The target is a NUDIX hydrolase from Brucellaceae: MAVFSKPVLKAMIYVTSPQGVLVFEEPASLHIGLQVPGGTIELGEDPLIAAGRELHEETGLTADKPLAFLGTIDFRLKEGDEEYTMRRYYYHAAFQGTYPESWEHHELHACDGSGPILFRLFWLPYESARQRLGHGMAELLHHIRL

The starting antibody Fv, numbered sequentially along each chain, is: VH: QVQLVQSGAEVKKPGSSVKVSCKASGGTFGNSVVSWVRQAPGQGLEWMGWIRPVSGRANYAQKFQGRVIITADESSNTAYMELNSLKSEDTAVYYCAKLSSYDYSSGTYTEIDGLDIWGQGTMVTVSS VL: DIVLTQTPLSLPVSLGDQASISCRSSQSLLHSDGKTYLHWYLQKPGQSPKLLIYKVSNRFSGVPDRFSGSGSGTDFTLKISRVEAEDLGVYFCSQLGDYSIITFGAGTKLELK

Predicted starting complex, target first:
């Protein structure tokens, strides 16, 4: 009889500006692919608060307005013989300014204790982000009106 | 599923250049990294370099630095490998291969991080 | 640079035999994230290589259960419990490093006696 584990809660943020949708890569681990900002919601943490925190930790950006909630999507992941469910809470942060075409940011909370992780952030046109984001990360992107 | 279709065989003279194409069919390269790997007759596999087509970022094996140029045209879903200053020892089959982070099946993602899709190979013969 | 050393380079077998192929790395392949990016590929005569085993022990889609991978650190093994004619070809181990740099072993040719 299978025992279902609790889902791992994740906050995911679609960041938009006149320059497009913000994505990032890890230059030392290009095999991971392009991602949107996001991360684990901590025990007892409100998902909206987690989304704001992860946005800042991974991009250096801080929204002036509350993030707009778009919905939840469960992402099933198999690692070896174990299956996990990640419950992803999607938010939208719309920015109106002009930003660098790309920039680097160090995430200080590497979960394996290896030190800061270097992220390279850049903007993609909306349709490119829809086609290029894998792992279900584009699933709710269509809810953003541009 | 995506298939990688490469350009046809080529015969080249020493000192010239070759440009091999690799087109994604039945989909796009998506978020993937595309690798180029060659195999001389009777020999093993030799990694040449990568490109991430969506960003244009490429990386090269040290042996080929300065002689290889890897590019991509995202609008045509095609990656290219150009090898310059050809010598007879460059005679090989040249493969493109797609590195996938995940494989999706039956509502579940499985983390792979390997070269799961390979082109058919392009024979390049360098001779006088 | 990481070097992968495969033994044997040639492995003559009869159909139905168990086969075992070794891949040794010059450095530990245990990544700081706890994963080991050691893969096995099979190249049948006249064909492109195909992914067989990913991350040490995981069979890729469609790979028969007579194939198994094991190992850790610097020592890795691919086993075939009962060799079939379709298993003949060259087996390569491979690793994925920083900046997605790939290293291949020299290959092991599995062939009929």
């Amino acid at each position: 009889m299978a025992v279902f584990s609790k889902p791992v809660l994740k906050a995911m943020i679609y960041v938009t500006s006149p320059q497009g949708v913000l994505v990032f890569e890890e230059p030392a681990s290009l095999h991971i692919g392009l991602q949107v900002p996001g991360g684990t919601i901590e025990l007892g943490e409100d998902p909206l608060i987690a989304a704001g925190r992860e946005l800042h930790e991974e991009t250096g950006l801080t929204a002036d307005k509350p993030l707009a909630f778009l919905g939840t999507i469960d992402f099933r992941l198999k690692e070896g013989d174990e299956e996990y469910t990640m419950r992803r809470y999607y938010y939208h942060a719309a920015f109106q300014g002009t930003y660098p075409e790309s920039w680097e940011h160090h995430e200080l909370h590497a979960c394996d204790g290896s030190g800061p992780i270097l992220f390279r952030l850049f903007w993609l046109p909306y349709e490119s982000a829809r086609q290029r984001l894998g792992h279900g990360m584009a699933e709710l992107l269509h809810h953003i009106r541009l | 599923q995506v298939q990688l279709v490469q350009s046809g065989a080529e015969v080249k003279k020493p000192g010239s250049s070759v440009k091999v194409s690799c087109k994604a069919s039945g989909g796009t390269f998506g978020n993937s990294v595309v690798s180029w790997v060659r195999q001389a007759p009777g020999q093993g596999l030799e990694w040449m370099g990568w490109i991430r087509p969506v960003s244009g970022r490429a990386n090269y094996a040290q042996k080929f630095q300065g002689r290889v140029i890897i590019t991509a045209d995202e609008s045509s879903n095609t990656a290219y490998m150009e090898l310059n200053s050809l010598k007879s020892e460059d005679t090989a089959v040249y493969y493109c291969a797609k590195l996938s982070s995940y494989d999706y099946s039956s509502g579940t993602y499985t983390e792979i991080d390997g070269l799961d899709i390979w082109g058919q190979g392009t024979m390049v013969t360098v001779s006088s | 640079d990481i070097v992968l050393t495969q033994t044997p380079l040639s492995l003559p077998v009869s159909l139905g035999d168990q086969a075992s192929i070794s891949c040794r790395s010059s450095q530990s392949l245990l990544h700081s994230d706890g994963k080991t990016y050691l893969h096995w590929y099979l190249q049948k005569p006249g064909q492109s290589p195909k992914l067989l085993i990913y991350k040490v022990s995981n069979r890729f889609s469609g790979v028969p259960d007579r194939f198994s991978g094991s190992g850790s650190g610097t020592d890795f093994t691919l086993k075939i419990s009962r060799v079939e004619a379709e298993d003949l070809g060259v087996y390569f181990c491979s690793q994925l490093g920083d900046y997605s740099i790939i290293t291949f072993g020299a290959g092991t040719k599995l062939e009929l006696k």

Every structure and outcome here is a computed prediction, not a laboratory measurement.

## Candidate 1

Does heavy-chain V33->I, in CDR-H1, raise, lower or preserve predicted binding?

Result: It lowers it. Heavy-chain V33 rests against L30 in a target loop, but with isoleucine the complex cannot be modelled reliably. The change adds only a methylene, which suggests little spare room here. The starting design remains the incumbent, the best so far.

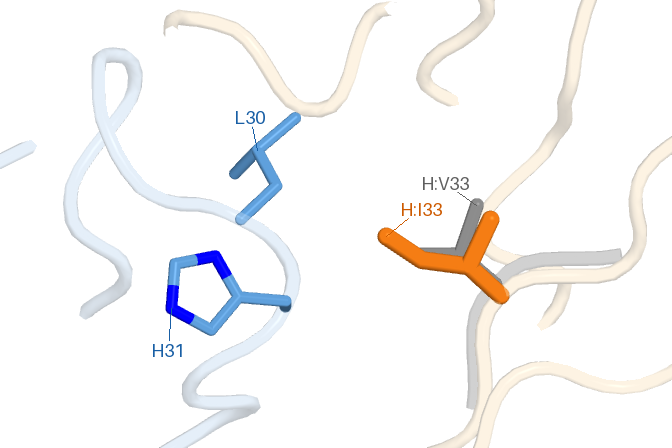
Heavy-chain V33->I near target L30 and H31, with the old side chain gray, the new one orange and target residues blue. Here and below, any dashes link polar atoms that lie close in one sampled model; the description keeps to bonds found in a majority of the models.

## Candidate 2

Do heavy-chain Y102->H in CDR-H3 and light-chain S32->W in CDR-L1 tend to improve or spoil binding?

Result: They are predicted to spoil it badly. Heavy-chain Y102 lies against target L77 and H135, while light-chain S32 only grazes target S114. No dependable binding arrangement emerges for the variant. Either the smaller histidine ring or the bulky tryptophan could be responsible, and both are dropped.

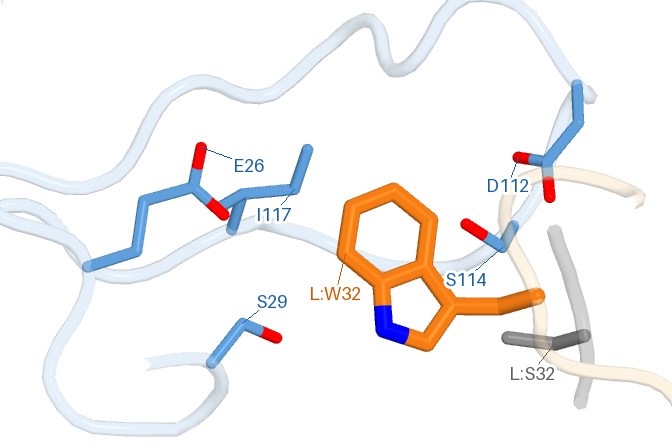
Light-chain S32->W with target E26, S29, D112, S114 and I117.

## Candidate 3

Do heavy-chain Y109->F in CDR-H3 and light-chain Y99->F in CDR-L3 leave binding unchanged?

Result: No, predicted binding goes down sharply. Heavy-chain Y109 touches target F75 and pairs, backbone to backbone, with R76 and K78 of the same strand. Light-chain Y99 meets target P27 and A28 and forms a backbone hydrogen bond with A28. Phenylalanine keeps the ring and could make the same backbone bonds, yet the complex becomes uncertain, so these contacts do not explain the loss. Both tyrosines stay.

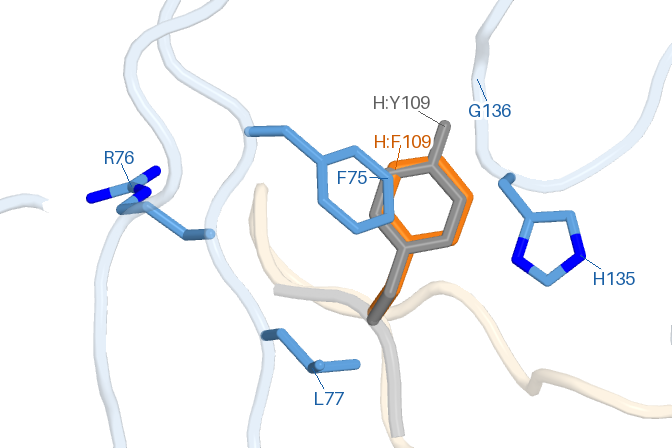
Heavy-chain Y109->F with target F75, R76, L77, H135 and G136.

## Candidate 4

If we make heavy-chain Y109->F and T110->S, both in CDR-H3, do we lose affinity?

Result: Yes, predicted affinity falls steeply, and again there is no trustworthy model of the complex. Heavy-chain T110 merely brushes target K78. Since heavy-chain Y109->F appears in both this candidate and the previous one, its missing hydroxyl is a reasonable suspect, though neither tests it alone. The incumbent stands.

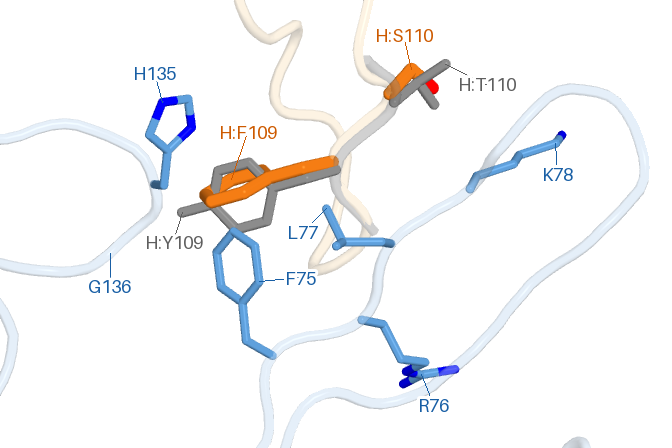
Heavy-chain Y109->F and T110->S with target F75 to K78, H135 and G136.

## Candidate 5

Does heavy-chain G30->R, in CDR-H1, raise, lower or preserve predicted binding?

Result: It lowers it greatly. The glycine sits just within reach of R132 on a target helix, and the variant finds no convincing placement. Arginine may bring unwelcome bulk and positive charge beside target R132, or the loop may need glycine's backbone freedom. The glycine is kept.

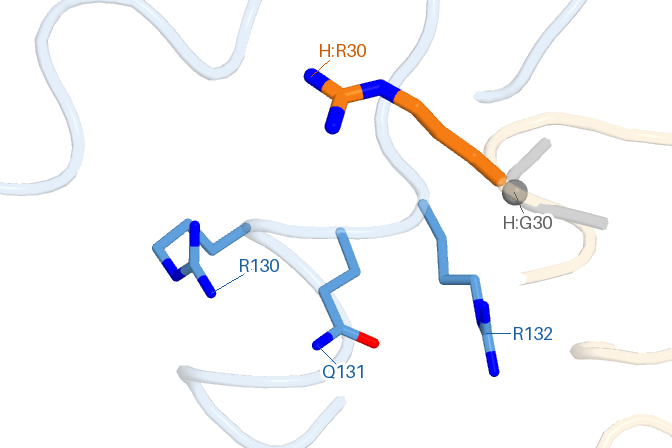
Heavy-chain G30->R with target R130, Q131 and R132.

## Candidate 6

Are heavy-chain Y102->E and T108->V, both in CDR-H3, likely to improve or spoil binding?

Result: They are predicted to improve it. Heavy-chain E102 gives up the tyrosine's packing on target L77 and H135, instead touching G134 and hydrogen bonding to the H135 backbone. Heavy-chain V108 keeps the threonine's contacts with target R76, L77 and K78 and adds E83.

Elsewhere, light-chain S100 gains a hydrogen bond to target H31, while heavy-chain S101 loses its bond to that residue's backbone and heavy-chain N31 leaves target G33. A carboxylate plausibly suits the loop's backbone NH, and valine the nonpolar parts of the strand, but the credit cannot be divided. This candidate becomes the incumbent.

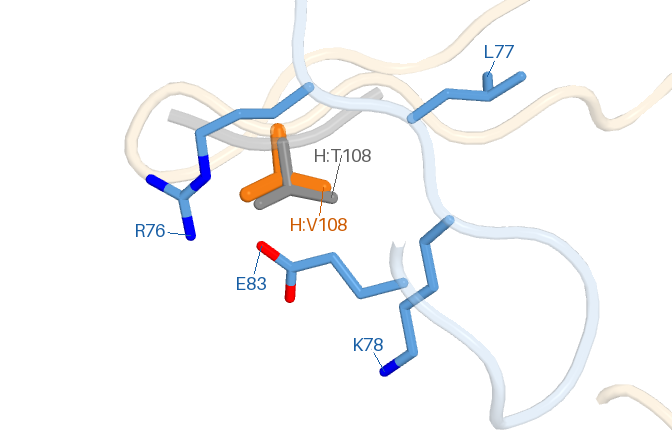
Heavy-chain T108->V with target R76, L77, K78 and E83.

## Candidate 7

Do heavy-chain L99->T and D113->E, both in CDR-H3, leave binding unchanged?

Result: No, modelled binding goes down. Both original residues touch target H31. The glutamate still does, but the shorter threonine makes no lasting contact. Heavy-chain V33 and R52 also lose target L30, and R52 loses its hydrogen bond to the target I32 backbone. A looser hold on this loop probably outweighs small packing gains at target L77 and P27. Neither change is kept.

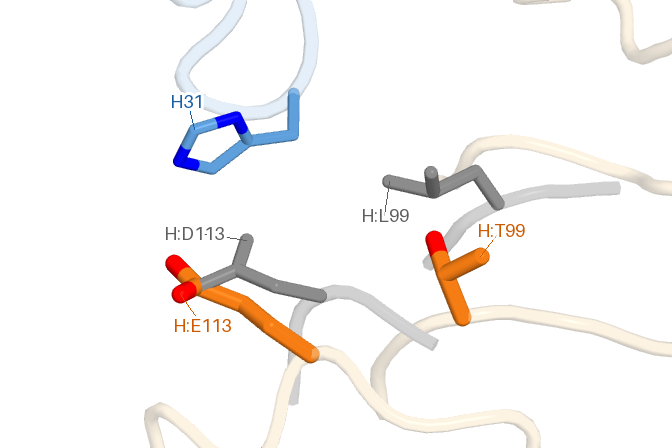
Heavy-chain L99->T and D113->E with target H31.

## Candidate 8

If we make heavy-chain R57->T, in CDR-H2, do we lose affinity?

Result: No, we gain predicted affinity. In the incumbent, heavy-chain R57 simply leans on target L30. Threonine keeps that contact and hydrogen bonds to target E25, while heavy-chain E102 gains packing and a further hydrogen bond with target H135.

In the starting design, the arginine forms a salt bridge with target E25 but also lies near the like-charged R120. A short, neutral hydroxyl side chain may serve the acid without repelling the base. This is the new incumbent.

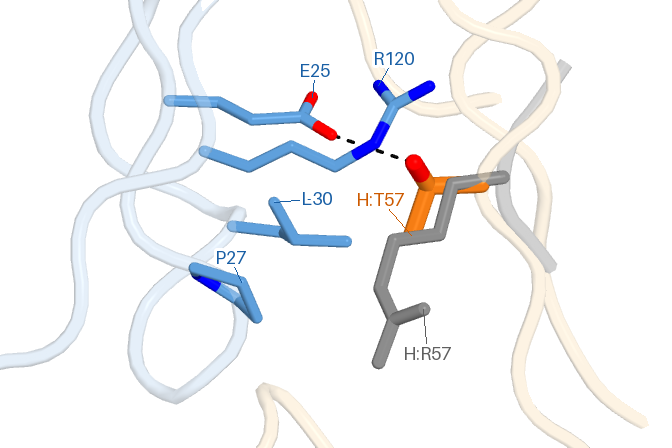
Heavy-chain R57->T with target E25, P27, L30 and R120.

## Candidate 9

Do heavy-chain N31->Q in CDR-H1 and S101->Q in CDR-H3 raise, lower or preserve predicted binding?

Result: They raise it. Like the asparagine, heavy-chain Q31 lies against target L34 and R132, but it adds G33 and moves its hydrogen bond from the R132 backbone to that of L34. Heavy-chain S101 only skims target H31 and G33, whereas Q101 bonds to the H31 backbone.

Heavy-chain N59 also gains a bond to the target P27 backbone, though heavy-chain V54 and E74 lose packing on target L124 and R132, respectively. The longer amides appear to reach the loop's backbone better, but neither is tested separately. Both join the incumbent.

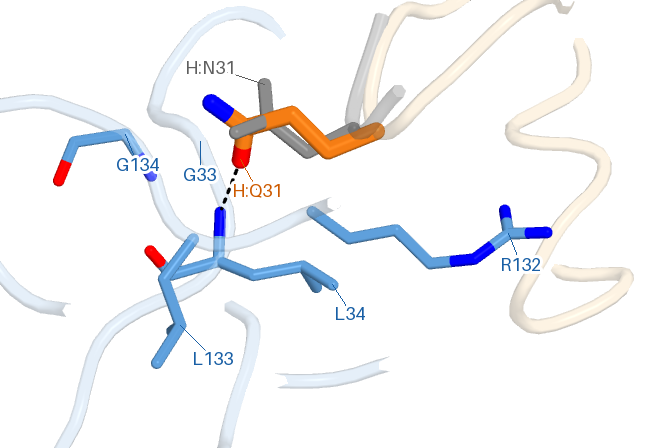
Heavy-chain N31->Q with target G33, L34, R132, L133 and G134.

## Candidate 10

Do heavy-chain D113->N in CDR-H3 and light-chain Y99->N in CDR-L3 tend to improve or spoil binding?

Result: In the prediction, they seem to do neither. Heavy-chain N113 settles against target H31, which the aspartate now only grazes, while light-chain N99 loses the tyrosine's contact with target A28. Light-chain K55 gains a salt bridge to target E79, and heavy-chain E111 leaves target L77. The gains and losses may cancel, and the incumbent is retained.

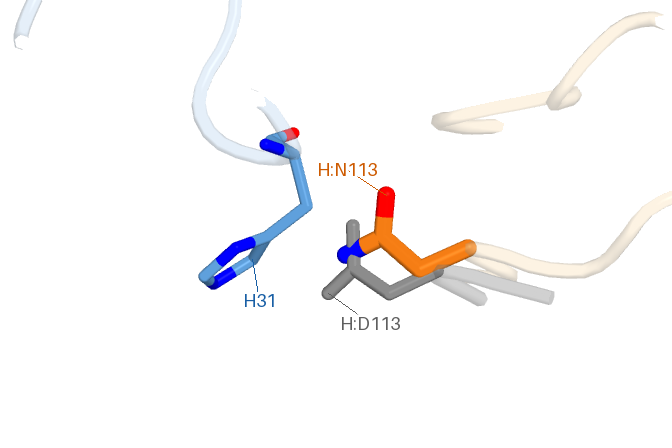
Heavy-chain D113->N with target H31.

## Candidate 11

Does heavy-chain G107->W, in CDR-H3, leave binding unchanged?

Result: No, computed binding goes down. Despite its size, tryptophan makes only the same glancing contact with target R76 as glycine, and heavy-chain Q31 picks up target G134. The contacts do not account for the decline; perhaps this part of CDR-H3 needs a flexible backbone. The change is discarded.

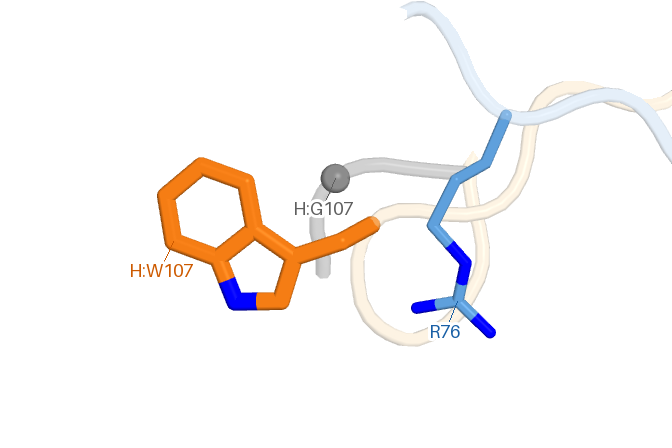
Heavy-chain G107->W with target R76.

## Candidate 12

If we make heavy-chain D113->N and G114->A, both in CDR-H3, do we lose affinity?

Result: No, predicted affinity is about the same. Heavy-chain N113 again rests on target H31, and position 114 has no persistent target contact as either glycine or alanine. The salt bridge from light-chain K55 to target E79 reappears, but heavy-chain E111 loses target L77 and light-chain Y37 loses target H31. Together with candidate 10, this suggests that the charge on heavy-chain D113 is dispensable. The incumbent stays.

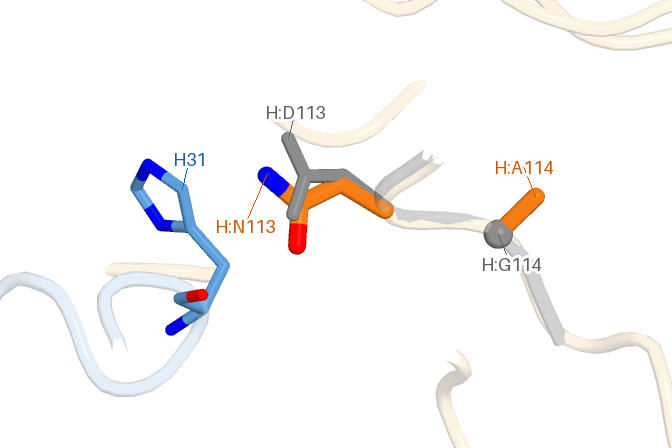
Heavy-chain D113->N and G114->A with target H31.

## Candidate 13

Does heavy-chain S55->E, in CDR-H2, raise, lower or preserve predicted binding?

Result: It lowers it severely. The serine hydrogen bonds to target E25 and nestles against F122, whereas the variant yields no reliable complex. Glutamate probably sets negative charge against target E25 and crowds F122, so serine remains.

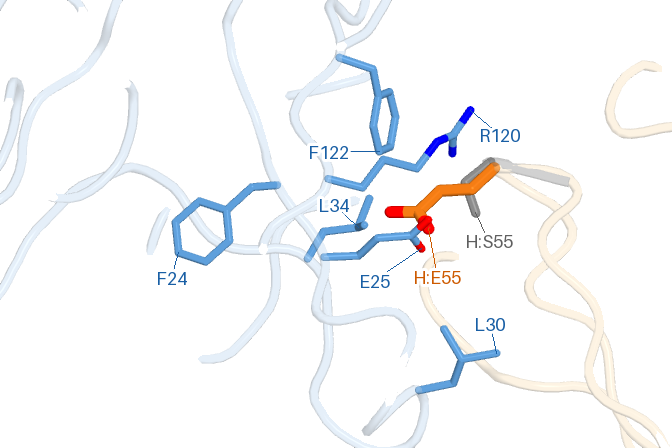
Heavy-chain S55->E laid onto the incumbent's pose, with target F24, E25, L30, L34, R120 and F122.

## Candidate 14

Are heavy-chain V54->S in CDR-H2 and light-chain L96->H in CDR-L3 likely to improve or spoil binding?

Result: They are expected to spoil it substantially. Heavy-chain S54 keeps the valine's contact with target R132, adds a backbone hydrogen bond there and touches L34. Light-chain H96 shifts from the leucine's partner, target H31, to L30.

Heavy-chain Q31 and R52 both lose target L34, and Q31 also loses G33, although new contacts appear at target S29, R132 and G134. Making two nonpolar positions polar may unsettle the packing around the target loop. Neither change is carried forward.

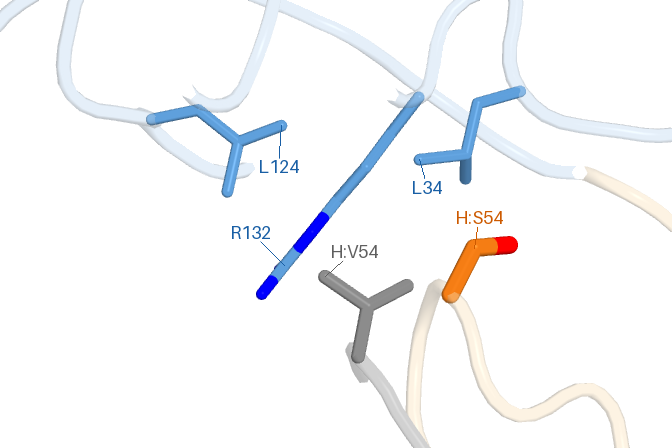
Heavy-chain V54->S with target L34, L124 and R132.

## Candidate 15

Does heavy-chain V54->T, in CDR-H2, leave binding unchanged?

Result: No, predicted binding goes down. Threonine touches target L34 and L124 as well as the valine's partner, R132, while heavy-chain Q31 loses target G33. More contact is not necessarily better: a hydroxyl may be poorly satisfied beside these leucines, which would also fit the serine in candidate 14. Valine stays.

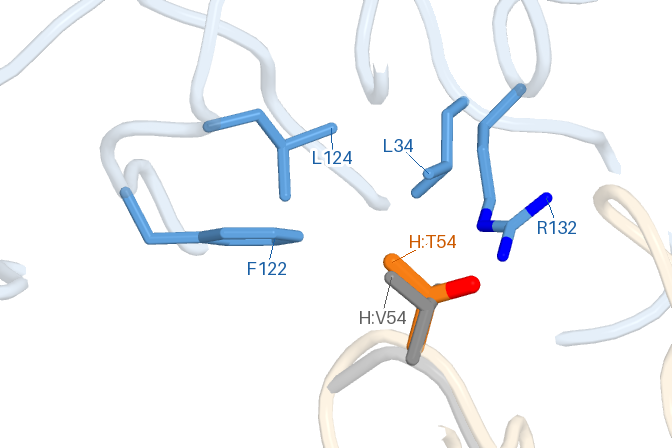
Heavy-chain V54->T with target L34, F122, L124 and R132.

## Candidate 16

If we make light-chain Y37->L, in CDR-L1, do we lose affinity?

Result: Yes, modelled affinity falls. The tyrosine lies against target H31, which leucine does not steadily reach. Heavy-chain Q31, R52 and T57 lose packing on target R132, L34 and L30, respectively. New contacts elsewhere, including a hydrogen bond from light-chain S32 to target D112, do not compensate. The aromatic ring probably helps seat the target histidine, and it is kept.

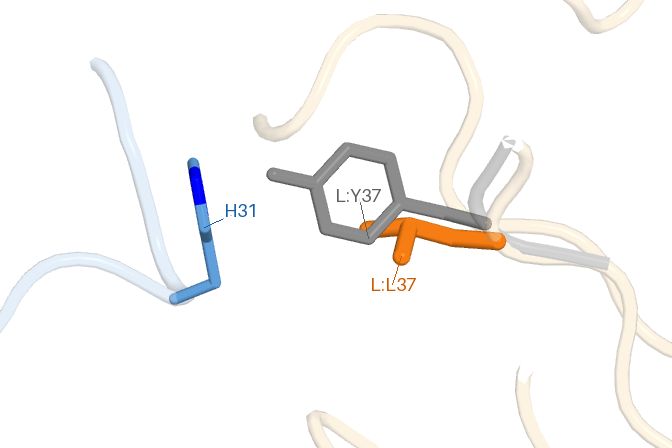
Light-chain Y37->L with target H31.

## The overall best design

Candidate 9 is the best design, carrying heavy-chain N31->Q, R57->T, S101->Q, Y102->E and T108->V. It is predicted to bind far better than the starting design, with a confidently modelled interface.

Its sequence is: VH: QVQLVQSGAEVKKPGSSVKVSCKASGGTFGQSVVSWVRQAPGQGLEWMGWIRPVSGTANYAQKFQGRVIITADESSNTAYMELNSLKSEDTAVYYCAKLSQEDYSSGVYTEIDGLDIWGQGTMVTVSS VL: DIVLTQTPLSLPVSLGDQASISCRSSQSLLHSDGKTYLHWYLQKPGQSPKLLIYKVSNRFSGVPDRFSGSGSGTDFTLKISRVEAEDLGVYFCSQLGDYSIITFGAGTKLELK

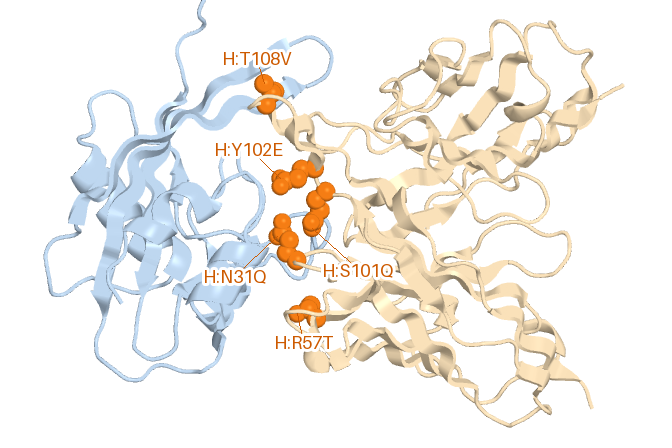
The final complex, with the target pale blue, the binder pale orange and side chains that differ from the start as orange spheres.

## What this target wants

Around the target loop from P27 to L34, the predictions favor close packing combined with hydrogen bonds to the backbone. Heavy-chain V33 meets target L30, while heavy-chain L99 and light-chain Y37 and L96 surround target H31. Heavy-chain Q31, R52, N59 and Q101 and light-chain S100 supply the polar groups that bond to the loop's backbone.

At target E25, they favor a salt bridge from heavy-chain R52 and small hydroxyl side chains at heavy-chain 55 and 57. Target R132 pairs with heavy-chain framework E74 and lies against the nonpolar heavy-chain V54.

Along the target strand from F75 to E79, they favor heavy-chain V108 for packing, heavy-chain Y109 for packing and backbone pairing, and light-chain K35 opposite target E79. Heavy-chain E102 provides hydrogen bonds to nearby target H135.

The predictions disfavor extra bulk at heavy-chain G30, V33 and G107, an acid at heavy-chain 55, a hydroxyl at heavy-chain 54 and leucine in place of light-chain Y37. Less certainly, because the changes come in pairs, they also disfavor removing the hydroxyl of heavy-chain Y109 and making the leucines around target H31 polar.